# Substitutions in a helical minibinder against a YopX domain protein

The starting design was an 80-residue minibinder with two helices, and the prediction could not place it on its target with confidence. That target was a YopX protein domain-containing protein from Ligilactobacillus salivarius, possibly a single domain of it. All structures and binding effects described here were predicted, not measured.

Target sequence: MEEYGTLHAEPIKVGKYKGHKYFVNMNQFLCLNGYAEIPENWKDGEEDYIDVHGGVTFKGYLMNGEDKVRVIGFDTMHAGDSSAYWNLSRVEIECKHLIDGIIEVMEEDNKETEEE

Starting design: MRLSEGGRRRQERRERRERNRAKVRERLKFKIERIKMLIDFLTAILEAGGLSEAAEAAIEAMVEASENTYEYFIRELAKL

Folding the sequences together gives this model.
Amino acid sequence: MEEYGTLHAEPIKVGKYKGHKYFVNMNQFLCLNGYAEIPENWKDGEEDYIDVHGGVTFKGYLMNGEDKVRVIGFDTMHAGDSSAYWNLSRVEIECKHLIDGIIEVMEEDNKETEEE
Amino acid sequence: MRLSEGGRRRQERRERRERNRAKVRERLKFKIERIKMLIDFLTAILEAGGLSEAAEAAIEAMVEASENTYEYFIRELAKL
């Protein structure tokens, strides 16, 4: 279930891709949503540069057992989305796309800092 | 006048950002509408009465959580 700023329900799936954890959860509307771990130094607004299904629509924390993980995420609850299409496997693949976007943003930030 | 490669790259990043913001804006508007409908549904159950204390408490907690979610969506939409 999705709550303001913190997801308290246990993840349906936990995975890891390129050193980043990702999570799949089901919201109160029974849609599967995807989330990926971001670093502590993530700058607010950087998620706007990431291409992921429907854009990054969640920013906050996810409880994985007793661990509180800072995440960003996307949802599959738009009117044109289908649970037949957005199954667990497809949401996991999109989580990996989200992680690729996170890494790209971090690399672009480092490049800009070094060019100063 | 032509943009430099650096200028072209910066323009492409700005355009990507604007496209992504537009997508998120539309999704948040949809999520706000749906969460409002959920709140109305749950509130109607409470107003009808006849619930056990445990059921009433559970639905009140769901309303509170949904109202917090609604406020979150509104704040995020305002940033876009």

Every substitution was made in the binder, and each mutant was built on and compared with the running best.

## 1. Positions 13 and 16

R to L at position 13 with R to K at position 16 came out level in the prediction. L13 lay against target Y49, while K16 hydrogen-bonded to that residue's backbone and formed a salt bridge with target D51. Despite these contacts, the start remained the running best.

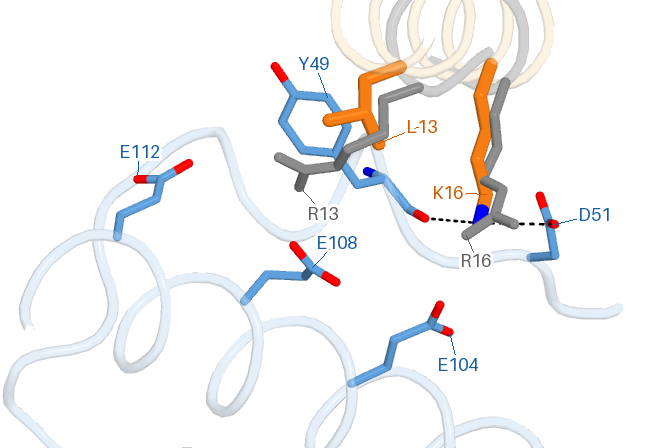
R to L at position 13 and R to K at position 16, with old side chains gray, new ones orange, and target Y49, D51, E104, E108 and E112 blue. In every panel, a dashed line is a polar contact in that particular model; the description keeps to bonds found in a majority of the models.

## 2. Position 16

R to E at position 16 came out behind in the prediction and was dropped. No reliable placement emerged, but the charge reversal may have suited this acidic target poorly.

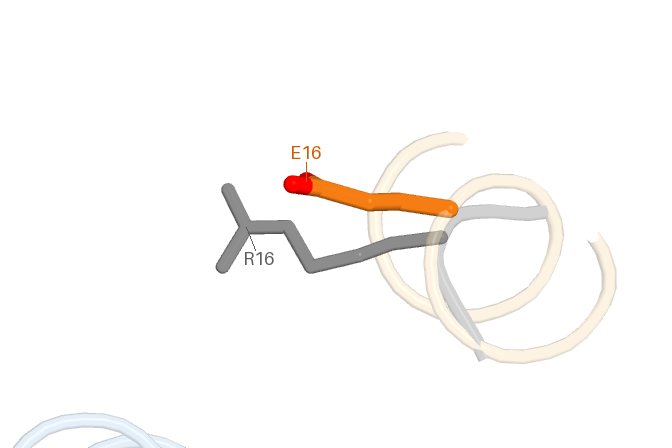
R to E at position 16, with the old binder overlaid on the new pose and no target residue near enough to draw.

## 3. Position 75

The prediction was essentially unchanged by R to Q at position 75. Removing this charge from helix 2 left the binding mode unresolved, and the start was retained.

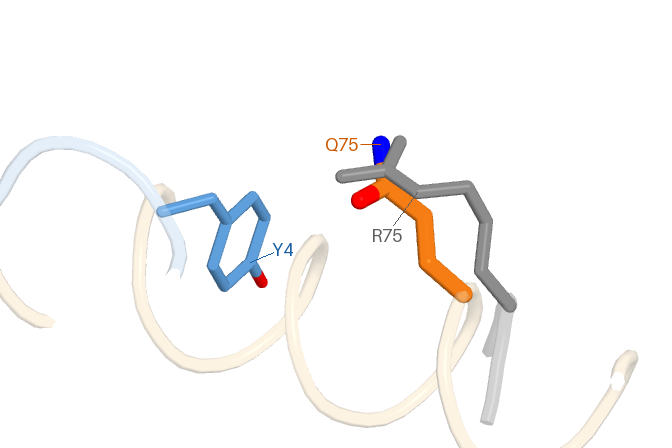
R to Q at position 75, with target Y4.

## 4. Positions 30 and 75

F to N at position 30 with R to W at position 75 tied with the start in the prediction. Losing one aromatic ring and adding another did not settle the binder's placement, and neither substitution was kept.

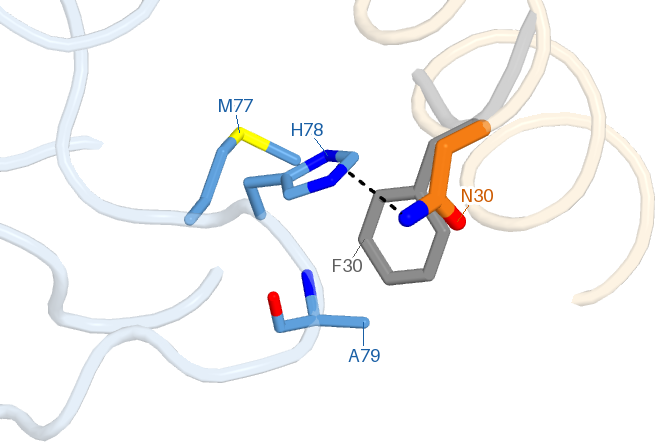
F to N at position 30, with target M77, H78 and A79.

## 5. Position 34

R to M at position 34 came out ahead in the prediction and became the running best. The binder now had a defined placement, with M34 against target F29 and M77. This nonpolar patch probably accommodated methionine more readily than a charged arginine, which is costly to bury.

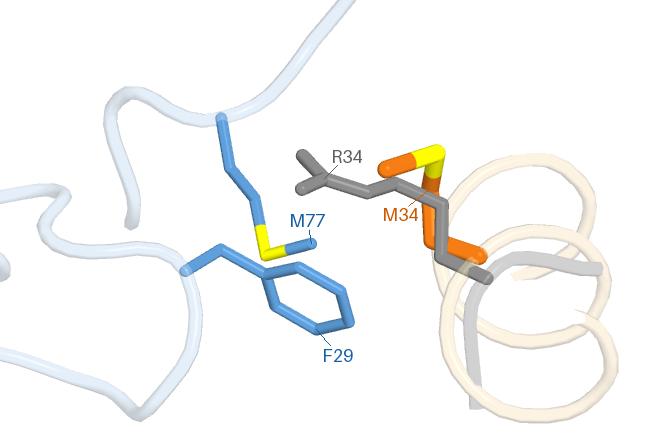
R to M at position 34, with target F29 and M77.

## 6. Position 68

With N to Q at position 68, the design held level in the prediction, and the substitution was not kept. N68 had rested against target E2, whereas Q68 only grazed target Y4, suggesting that neither contact mattered much.

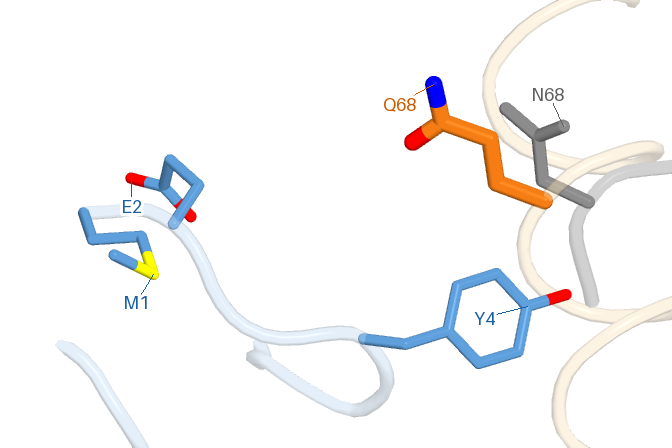
N to Q at position 68, with target M1, E2 and Y4.

## 7. Positions 17 and 75

R to F at position 17 with R to L at position 75 fell far behind in the prediction. R17 had lain against target D48 and Y49, forming a salt bridge with D48, and R75 had contacted target Y4. The mutant could no longer be placed reliably. The lost charge pairing was a plausible cause, although neither substitution was tested alone.

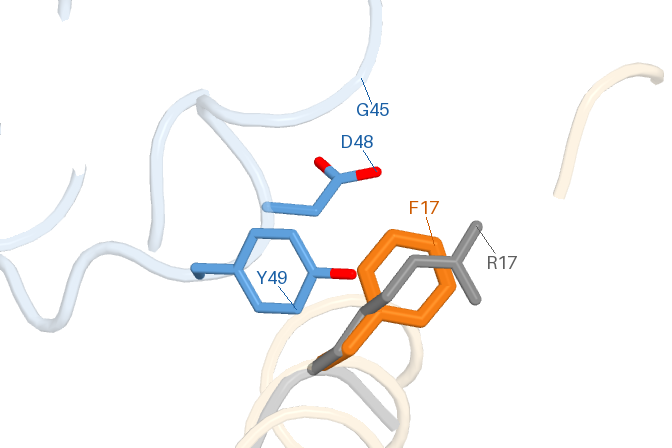
R to F at position 17, with target G45, D48 and Y49.

## 8. Positions 31 and 38

Combining K to F at position 31 with L to N at position 38 put the design behind in the prediction. K31 had paired with target D75 and contacted M77, while L38 had covered target Q28 and F29. Placement became uncertain, perhaps through losing the charge, the nonpolar contact or both.

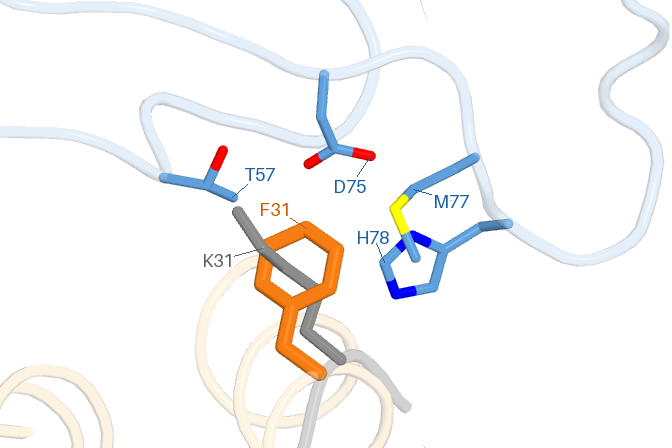
K to F at position 31, with target T57, D75, M77 and H78.

## 9. Positions 35, 62 and 73

I to Y at position 35, M to L at position 62 and F to Y at position 73 together came out far ahead in the prediction, and all were carried forward. I35 had reached only target F29, whereas Y35 spanned target Q28, F29 and M77 and hydrogen-bonded to Q28. L62 also met target Q28, where M62 had made no stable contact, while Y73 merely brushed target T57. Tyrosine's broad ring and polar tip plausibly suited the mixed surface facing position 35, but the gain could not be assigned to one substitution.

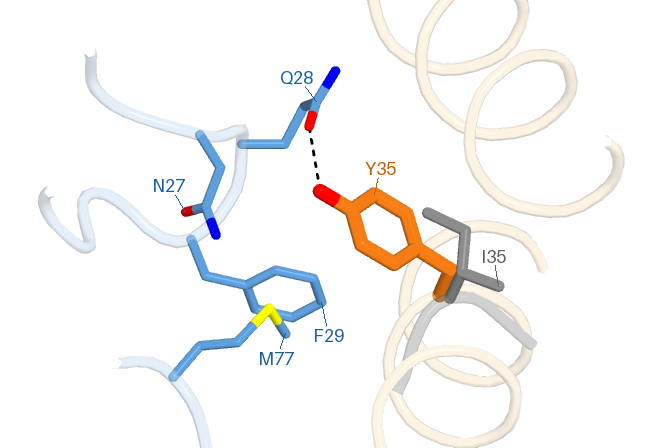
I to Y at position 35, with target N27, Q28, F29 and M77.

## 10. Positions 9 and 34

The mutant with R to E at position 9 and M to I at position 34 came out behind in the prediction. R9 had formed salt bridges with target E108, E112 and E115, but E9 made no lasting contact. Since I34 still met target F29 and M77, charge reversal seemed the likelier cause, though isoleucine's branched shape may have contributed.

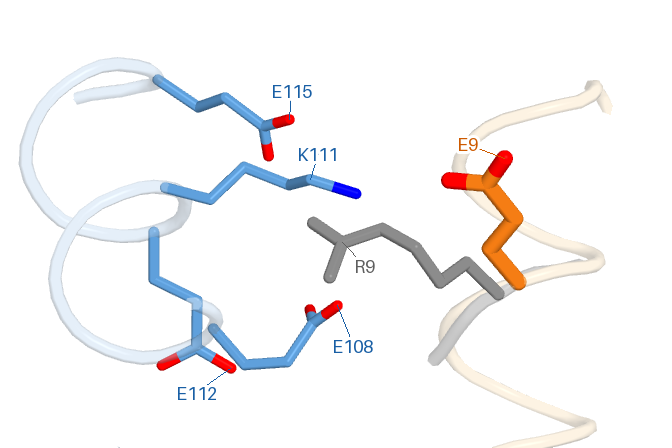
R to E at position 9, with target E108, K111, E112 and E115.

## 11. Positions 38, 72 and 73

L to F at position 38, with Y to Q at positions 72 and 73, finished far behind in the prediction. Y72 had nestled against target Y4, G5 and F58 and hydrogen-bonded to the K59 backbone; Q72 retained only Y4. F38 kept target F29 and added Q28, while position 73 remained marginal. The lost ring at position 72 offered the clearest, though unisolated, explanation.

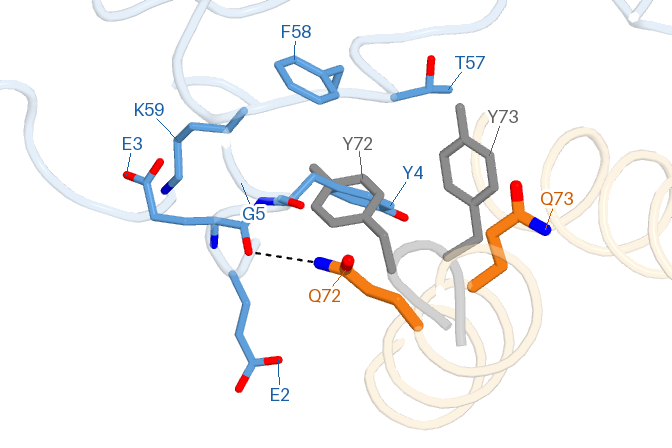
Y to Q at positions 72 and 73, with target residues including Y4, G5, F58 and K59.

## 12. Position 20

N to D at position 20 left the design far behind in the prediction. N20 had hydrogen-bonded to target D51 and the backbone of D48 and I50. D20 held no stable contact, and the binder shifted. Aspartate lacks asparagine's hydrogen-bond-donating amide, and its charge was probably repelled by these target aspartates.

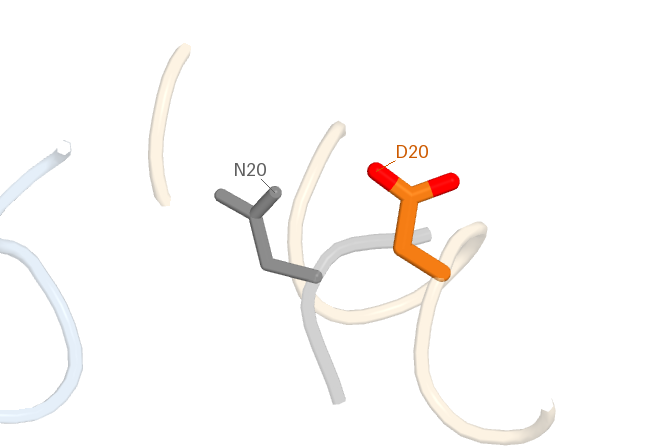
N to D at position 20, with the old binder overlaid on the new pose and no target residue near enough to draw.

## 13. Positions 24 and 35

V to M at position 24 with Y to M at position 35 came out even in the prediction and was not kept. M24 met target G55 as valine had, while M35 lost the tyrosine's contacts. New contacts elsewhere, including binder K31 with target H78, may have compensated.

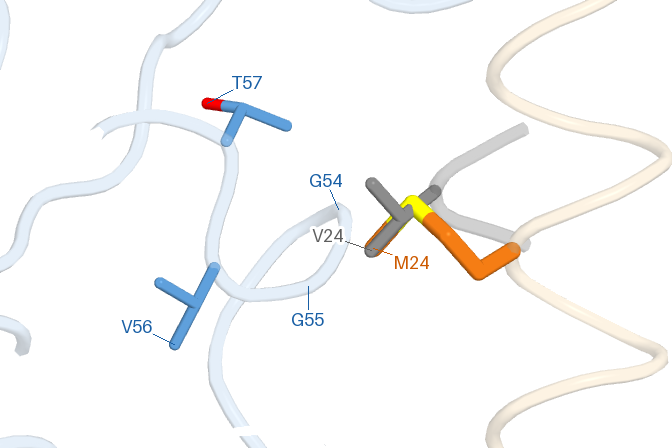
V to M at position 24, with target G54, G55, V56 and T57.

## 14. Positions 9 and 23

The prediction placed R to V at position 9 with K to H at position 23 behind the running best. V9 lost the salt bridges to the target's glutamates, and H23 only skimmed target G54, where K23 had rested. Either loss could have been responsible.

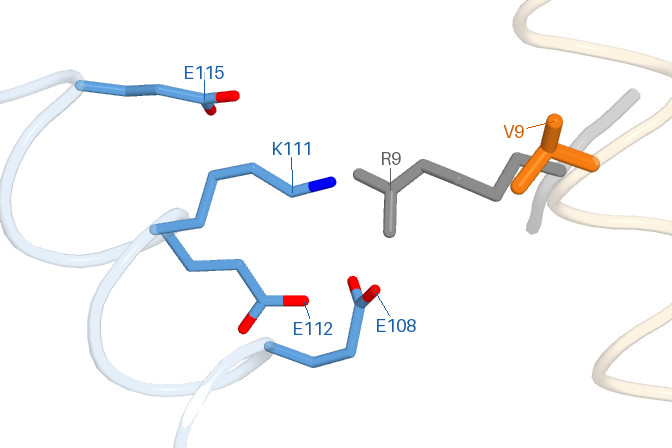
R to V at position 9, with target E108, K111, E112 and E115.

## 15. Positions 16 and 35

R to P at position 16 with Y to S at position 35 came out far behind in the prediction. R16 had bonded to the target's Y49 backbone and paired with D51 and E104, but the mutant had no dependable placement. Proline may have disrupted helix 1, and serine was probably too small to cover the tyrosine's patch.

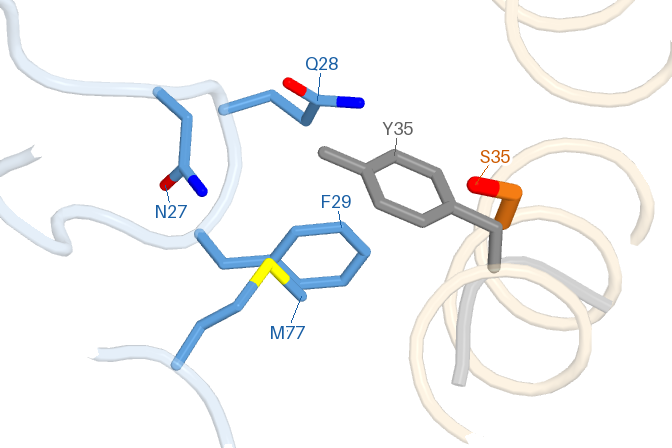
Y to S at position 35, with target N27, Q28, F29 and M77.

## 16. Positions 24 and 35

With V to Y at position 24 and Y to T at position 35, the design dropped far behind in the prediction. Y24 contacted target M1 instead of G55, and T35 scarcely reached target F29. Since methionines had been tolerated at both positions, excess bulk at 24 or a short side chain at 35 may have been the problem.

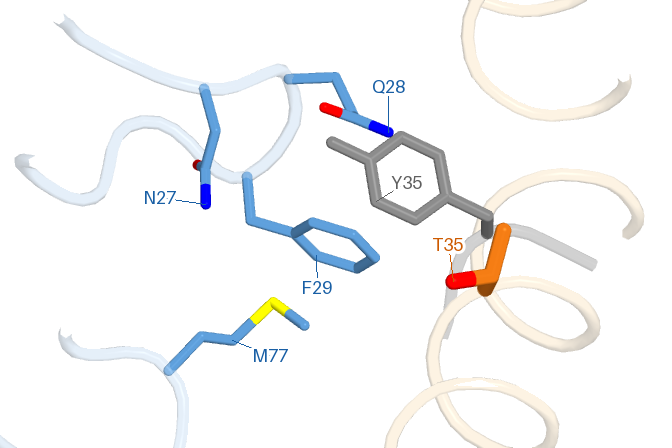
Y to T at position 35, with target N27, Q28, F29 and M77.

## 17. Positions 23, 26 and 66

K to A at position 23, E to R at position 26 and S to F at position 66 ended far behind in the prediction. A23 kept little contact with target G54, and the other two positions hardly engaged the target before or after. Binder R27 and L28 lost packing against target D75 and T57, respectively, but the contacts did not clearly explain so large a drop.

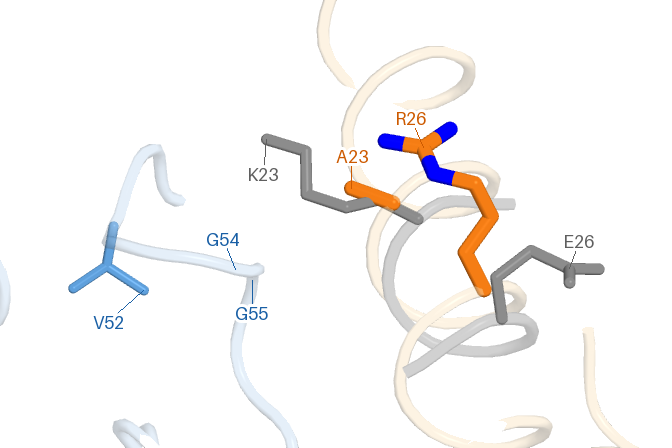
K to A at position 23 and E to R at position 26, with target V52, G54 and G55.

## 18. Position 17

R to N at position 17 came out far behind in the prediction. N17 still touched target Y49 but lost the salt bridge to D48, and binder R9 and R16 also lost salt bridges. Together with mutant 7, this suggested a need for a long, positively charged side chain here.

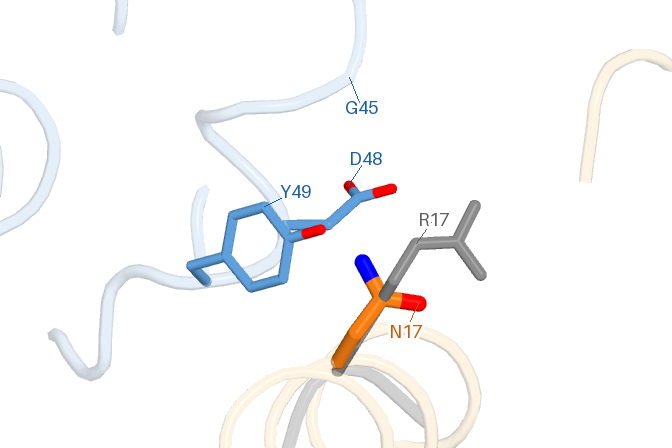
R to N at position 17, with target G45, D48 and Y49.

## 19. Positions 27 and 75

R to S at position 27 with R to Q at position 75 moved ahead in the prediction, and both were kept. R27 had made extensive contacts, including salt bridges to target D75 and D81. S27 instead hydrogen-bonded to target H78 and the G54 backbone, while binder K31 gained contact with target T57 and a hydrogen bond to the M77 backbone. Serine may have made room for the lysine. Q75 retained contact with target Y4 and had been neutral in mutant 3, which pointed to position 27, although that test used a different background.

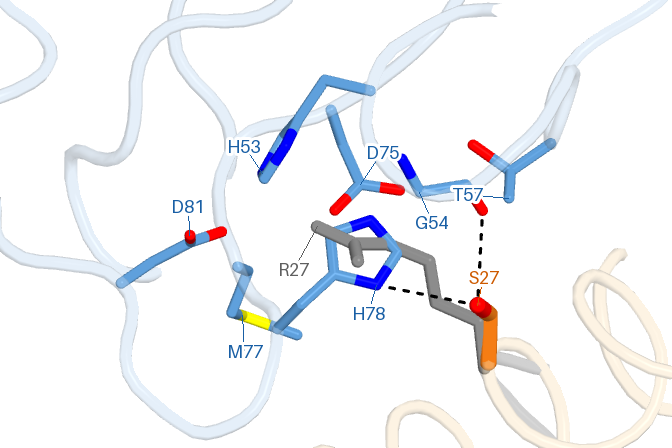
R to S at position 27, with target residues including G54, D75, H78 and D81.

## What the target wants from a binder

Mutant 19 was the overall best and came out far ahead of the start in the prediction, with a confidently modelled interface. It carried S27, M34, Y35, L62, Y73 and Q75.

Final design: MRLSEGGRRRQERRERRERNRAKVRESLKFKIEMYKMLIDFLTAILEAGGLSEAAEAAIEALVEASENTYEYYIQELAKL

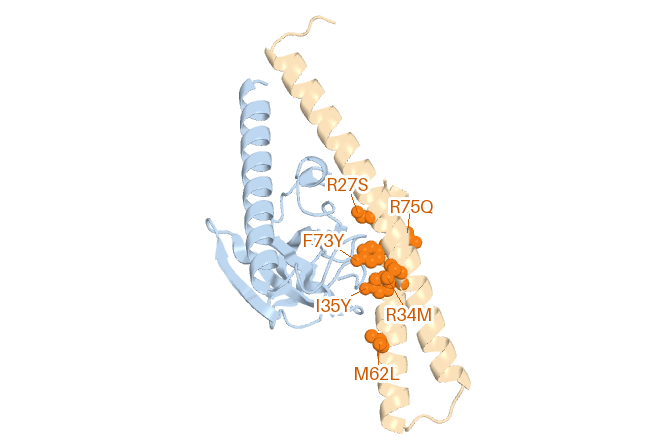
The final complex, with the target pale blue, the binder pale orange and side chains differing from the start as orange spheres.

The predictions favored positive charges and hydrogen-bond donors on helix 1 facing target D48 and D51. Binder R17 and N20 had the firmest support, from single substitutions, with R16 and R21 adding salt bridges. Farther along, they favored a small polar residue at 27, lysine at 31 beside target D75, and nonpolar surface at 34, 35 and 38 over the target's F29 and M77 patch. On helix 2, they favored an aromatic residue at 72 against target Y4, G5 and F58. Of these latter preferences, only methionine at 34 was tested alone.

The predictions argued against acidic residues at 16 or 20 and against removing the charge at 17. Less certainly, because substitutions were combined, they disfavored losing arginine at 9, proline at 16, an aromatic ring at 24 and short polar side chains at 35.